The starting design was a 68-residue minibinder modelled against a Staphylococcus GNAT family N-acetyltransferase. All structures and effects described here were computed, and none was confirmed by experiment.

Target sequence: MTTITEQGYQQFKMLSNNTMFRKHVKDSQNEIIKILMSLLMYAPTKMHKTILSRVLLLRDKYYLYISGGSLHLFTRDFKSAISFNIKQPNPKHIDYFTDDWIVEIDNLNSLKKGYGNKLMNEVLEITSVMKVDVCLWTETISNTKYFEKYGFESIGKRGRAKENLMIKRKEV

Starting binder sequence: SEERRLWREAERLFDELVQTYKDEERGGGAARRRRRRVLRQIREFLRKNPGFAPFFLWLIYVPLRSLQ

Structure prediction before any mutation:
Amino acid sequence: MTTITEQGYQQFKMLSNNTMFRKHVKDSQNEIIKILMSLLMYAPTKMHKTILSRVLLLRDKYYLYISGGSLHLFTRDFKSAISFNIKQPNPKHIDYFTDDWIVEIDNLNSLKKGYGNKLMNEVLEITSVMKVDVCLWTETISNTKYFEKYGFESIGKRGRAKENLMIKRKEV
Amino acid sequence: SEERRLWREAERLFDELVQTYKDEERGGGAARRRRRRVLRQIREFLRKNPGFAPFFLWLIYVPLRSLQ
Repeated sequence: MTTITEQGYQQFKMLSNNTMFRKHVKDSQNEIIKILMSLLMYAPTKMHKTILSRVLLLRDKYYLYISGGSLHLFTRDFKSAISFNIKQPNPKHIDYFTDDWIVEIDNLNSLKKGYGNKLMNEVLEITSVMKVDVCLWTETISNTKYFEKYGFESIGKRGRAKENLMIKRKEV
Repeated sequence: SEERRLWREAERLFDELVQTYKDEERGGGAARRRRRRVLRQIREFLRKNPGFAPFFLWLIYVPLRSLQ
């Protein structure tokens, strides 16, 4: 089972079991697709356009969802999810990044073996094609080691919670 | 429907909360005051609608960490 944080895993498990949420996401798919197409139309860069269009292509495999400015992919059984966003780096950490726009992975949760890896690879395949820096934050050594397998490198503890910033550098 | 209205309100409250963290990145006193107000609104919403707690607990945690 894979998550960016242990607290997030327990909270995701409660969400995964919530039939009201599952129904809401399923019933929202047409609206979410319309929102994504609008975001694609007004996207500020080619990178945004490519990421959004490739996310739209994933609608046949996953339920799509949008909240808090993040894109979410849920497996159809709701037992696994990844959340990510296209953003400008936090000004406090801007020196660690080379570009104005990055992808941050906000959450990765899986209640089924192998599904966290599958979701991570979906996002990293998109970001590798676009040659964009990807970041995430870890609280534990075991999560840090987990993400090192994907090419993320630890920059060290930052911020108020002393979480570890990890960056996967864009490929050249 | 009532359920649909409640989801729109939950999503609005969550989006407002995330915006307070983004605004704090740019200088923070007003953003922190607004965050406290939004958190009170979320607590009141959850008191009336406790079945929405998993949505807020999962998503609130993720944005807070990602903004640090």

The binder sat on the target through its first and third helices. In helix 1, W7 rested on target M20, F21 and H24, while E11 and D15 made hydrogen bonds. Helix 3 laid P54, F55 and W58 against a largely hydrophobic surface that included target F12, M14, L15 and F21.

## Variant 1: F14I and L67F

Binder F14 lay against target S67 and G68, and binder L67 had no stable contact. The double mutant was predicted to outperform the starting design and became the best design so far. I14 only grazed those residues and F67 found no steady partner, although binder Y61 now met target Q11. These contacts did not readily explain the gain.

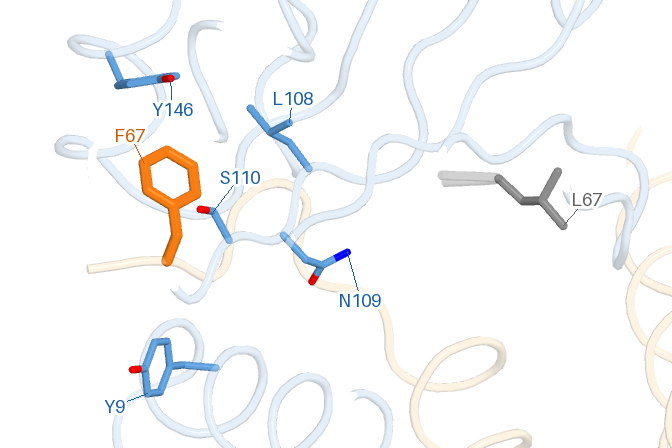
Binder L67F near target L108, N109 and Y146, with the old side chain gray, the new one orange and target residues blue. Each close-up shows one of several predicted models, with close polar atoms joined by dashes; some don't hold up in repeat predictions, and the text doesn't count them.

## Variant 2: L59F

Binder L59 brushed target S67 and H72. Modelled binding was about as strong as in the best design so far, which was retained. The larger ring packed against both residues, suggesting spare room but little reward for filling it.

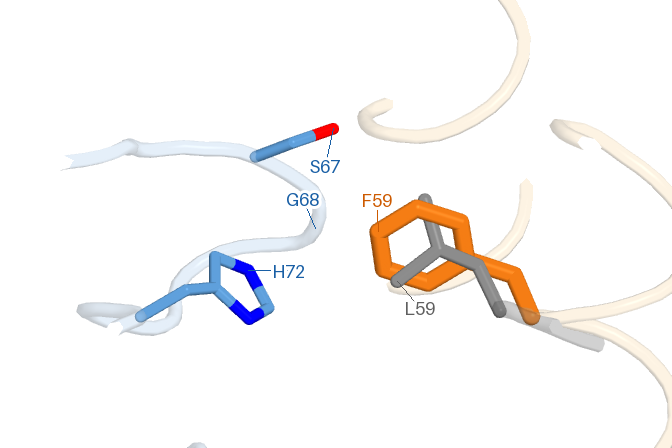
L59F beside target S67, G68 and H72.

## Variant 3: E25D and L64A

Binder E25 rested on target N90, while L64 had no lasting contact. The variant was predicted to bind much as before and was not kept. D25 hydrogen-bonded to target N90 and paired with R160, and A64 grazed N107. The new polar bonds may only have repaid the cost of displacing water.

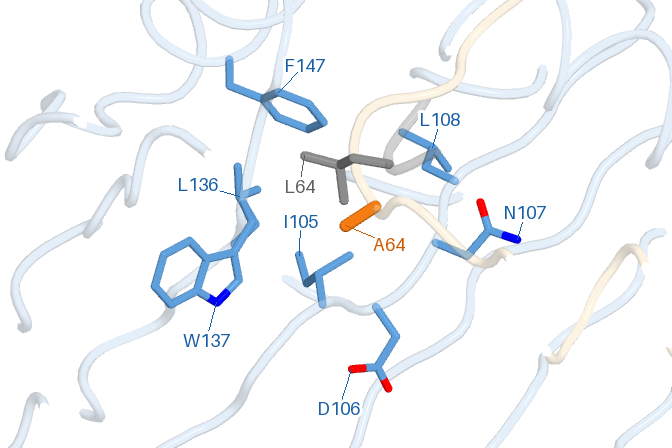
L64A near target D106, N107 and W137.

## Variant 4: F55L

Binder F55 packed against target F21 and Y65. Predicted engagement fell sharply, and the mutation was discarded. The binder could no longer be placed reliably. Leucine is hydrophobic but smaller and not flat, so this aromatic patch probably needed the broad face of a ring.

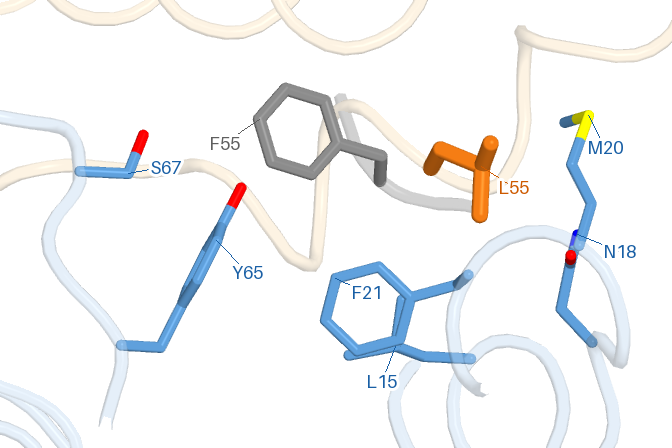
F55L overlaid on the earlier pose, with target L15, F21 and Y65.

## Variant 5: E25Q

Binder E25, in helix 1, touched target N90. The variant was predicted to perform like the best design so far and did not replace it. Q25 hydrogen-bonded to target N90, while binder G51 lost its bond to target N18. A negative charge at position 25 appeared unnecessary.

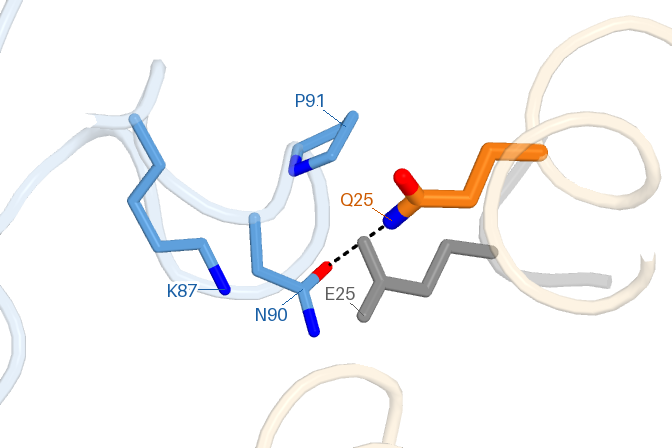
E25Q beside target K87, N90 and P91.

## Variant 6: W7F and I14A

Binder W7 covered target M20, F21 and H24, and I14 grazed target S67 and G68. Modelled binding was far weaker, and neither mutation was kept. F7 retained the same partners, but A14 made no steady contact and the pose shifted. Binder E11 lost its bond to target H24, and binder D15 and V18 left target G68. Either smaller side chain could have unseated helix 1.

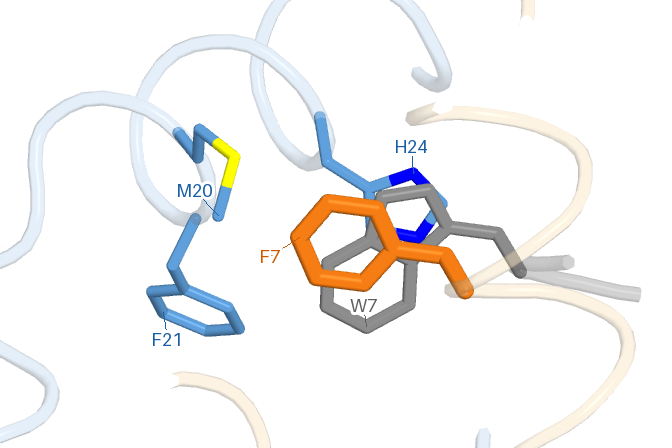
W7F against target M20, F21 and H24.

## Variant 7: V62L

Binder V62 leaned on target D106 and N107. Predicted binding was essentially unchanged, so valine stayed. Leucine touched the same pair, whose polar side chains presumably offered little to an extra carbon.

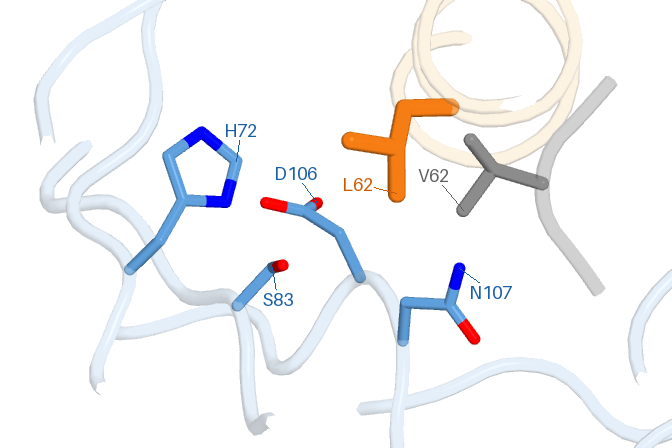
V62L near target H72, D106 and N107.

## Variant 8: D15M

Binder D15 hydrogen-bonded to the backbone of target G68. Computed engagement dropped steeply, and the mutation was rejected. M15 packed on that glycine without the bond, and binder E11 exchanged target H24 for S67. A long nonpolar side chain probably suited this polar loop poorly and disturbed neighbouring contacts.

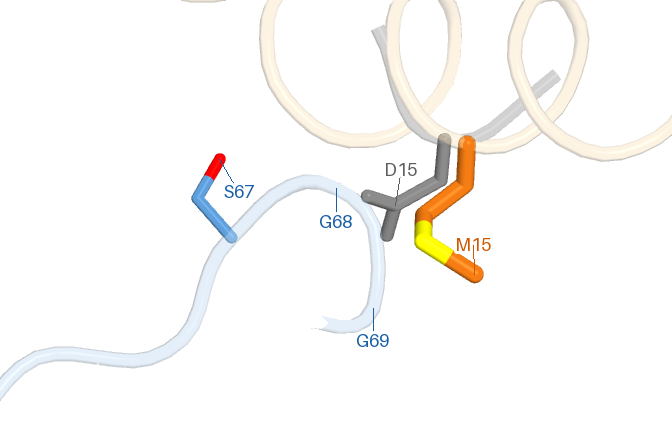
D15M beside target S67, G68 and G69.

## Variant 9: E11D and F67W

Binder E11 hydrogen-bonded to target H24 and Y65, while F67 had no steady partner. The variant was predicted to fall far short of the best design so far and was dropped. D11 bonded to target Y65 and S67, and W67 skimmed target K87 and N90. Aspartate may have been too short to reach H24, although the bulkier tryptophan could also have been responsible.

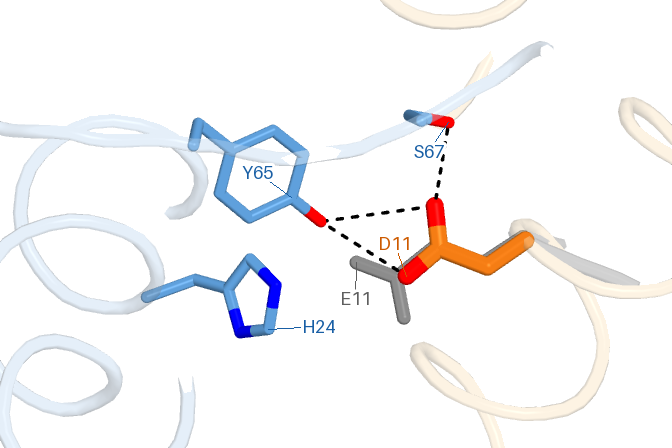
E11D with target H24, Y65 and S67.

## Variant 10: E25Q and F67L

Binder E25 contacted target N90, and F67, which lacked a stable contact, reverted to leucine. Modelled binding was weaker, and the pair was not adopted. Q25 grazed target N90 and P91, and L67 grazed target K87 and N90. Because E25Q alone had been neutral, losing the phenylalanine was the likely cause, though the contacts did not show why.

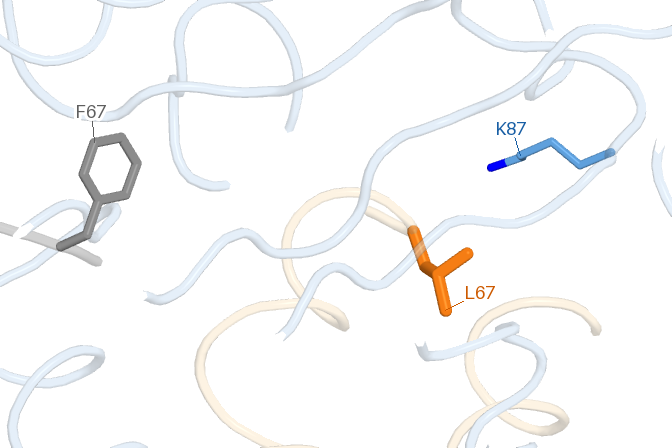
F67L near target K87.

## Variant 11: G51A and L64I

The backbone of binder G51 hydrogen-bonded to target N18, while L64 made no regular contact. The variant was expected to bind about as readily as before and was set aside. A51 kept the bond and added packing on target M20, whereas I64 remained unengaged. A methyl group thus seemed to fit at position 51, without evident benefit.

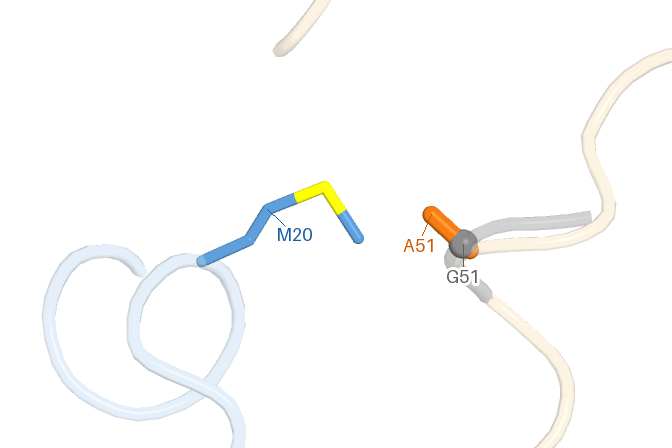
G51A beside target M20.

## Variant 12: P54K and L64F

Binder P54 nestled against target M14 and L15, and L64 had no settled partner. Predicted engagement declined severely, and both mutations were discarded. No dependable pose emerged. A charged lysine on this hydrophobic patch was a plausible cause, but a ring at position 64, where only smaller residues had been tried, could not be excluded.

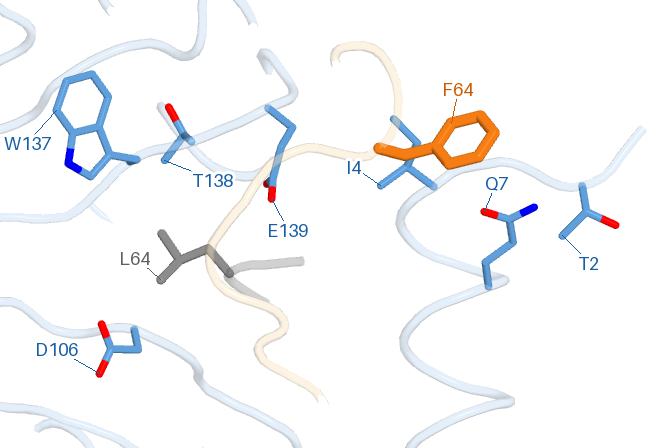
L64F overlaid on the earlier pose, with target I4, D106 and W137.

## Variant 13: E3Y and Y61F

Binder E3 lightly touched target M20, while Y61 hydrogen-bonded to target Q7 and packed on Q7 and Q11. The variant was predicted to perform far worse than the best design so far and was abandoned. Its position on the target was uncertain, and the added ring at position 3 could not be separated from the lost hydroxyl at 61.

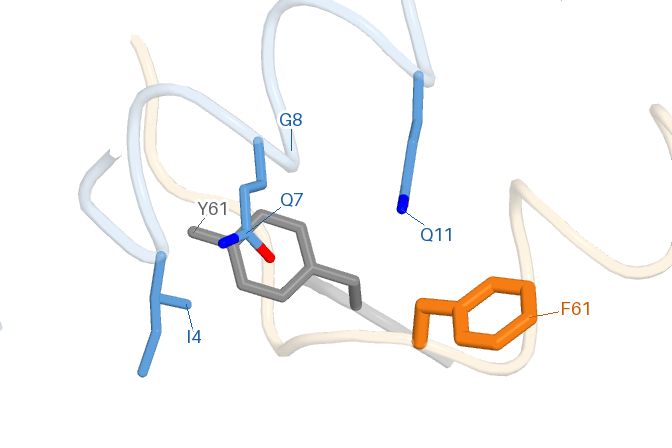
Y61F near target Q7, G8 and Q11.

## Variant 14: P63A

Binder P63, within helix 3, had no persistent target contact. Modelled binding was stronger, and this became the best design so far. A63 packed on target G68, while binder W58, L59 and Y61 gained contacts with target Q11, S67 and T5, respectively. Proline lacks the backbone NH used in helical hydrogen bonds, so alanine probably let the helix settle more evenly.

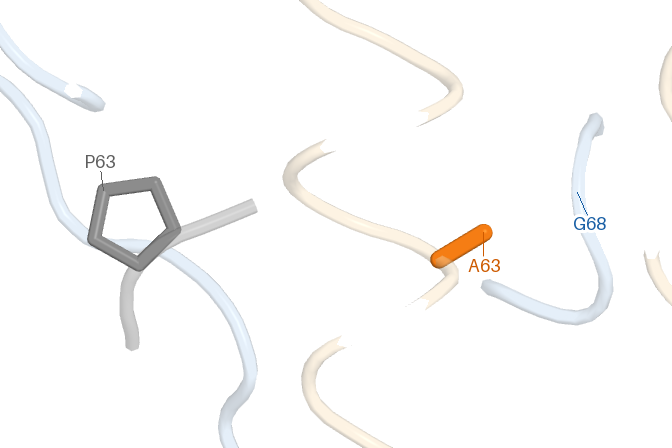
P63A beside target G68.

## Variant 15: W58F and L59I

Binder W58 contacted target Q11, F12, L15, H72 and F74, and L59 rested on target S67. The variant was predicted to bind more readily, and both mutations were carried forward. F58 kept target Q11, F12 and L15 but traded H72 and F74 for N107, while I59 stayed on S67. A snugger fit was possible, but neither mutation could be credited alone. Binder D15 also lost its bond to target G68, so that bond was apparently dispensable here.

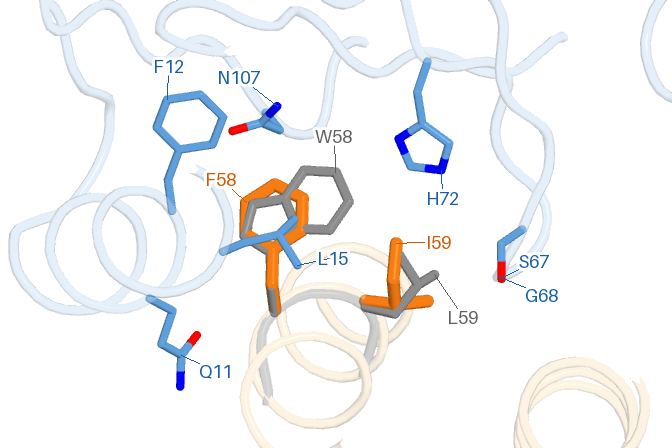
W58F and L59I with target F12, L15, S67 and N107.

## Variant 16: Y61I

Binder Y61 hydrogen-bonded to target T5 and packed on T5, Q7, G8 and Q11. Computed engagement remained about the same, and tyrosine was retained. I61 lost target T5 but held the other three, suggesting that packing sufficed without a ring or hydroxyl.

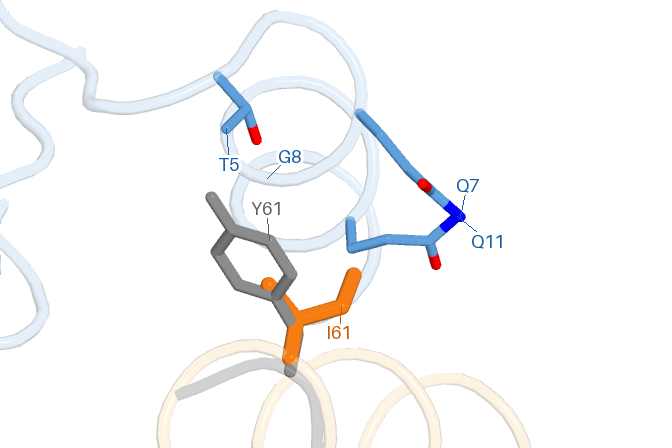
Y61I against target T5, Q7, G8 and Q11.

## The final design and the target's preferences

Variant 15 was the best overall. It carried F14I, W58F, L59I, P63A and L67F, had a confidently modelled interface, and was predicted to bind far better than the starting design.

Final binder sequence: SEERRLWREAERLIDELVQTYKDEERGGGAARRRRRRVLRQIREFLRKNPGFAPFFLFIIYVALRSFQ

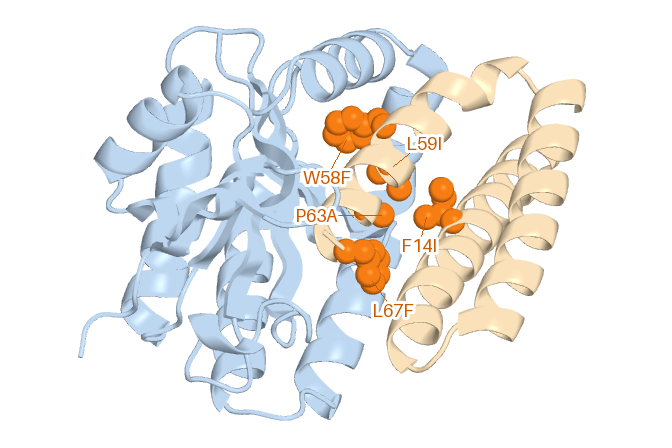
The final complex, with the target pale blue, the binder pale orange and side chains that differ from the start as orange spheres.

The predictions favored a hydrophobic helix 3 face: an aromatic ring at binder position 55 against target F21 and Y65, phenylalanine at 58 (tested with I59) against target F12 and L15, and alanine rather than proline at 63. Phenylalanine was preferred to leucine at 67. The best designs also kept binder P54 on target M14 and L15, W7 on target M20, F21 and H24, and E11 bonded to target H24 and Y65, although these three were changed only in double mutants.

Binder positions 25, 51, 59, 61, 62 and 64 tolerated modest changes, and extra contacts alone did not ensure a predicted gain. The clearest changes to avoid were leucine at 55 and methionine at 15. Lysine at 54, smaller residues at 7, 11 or 14, and the pairing of E3Y with Y61F also warranted caution.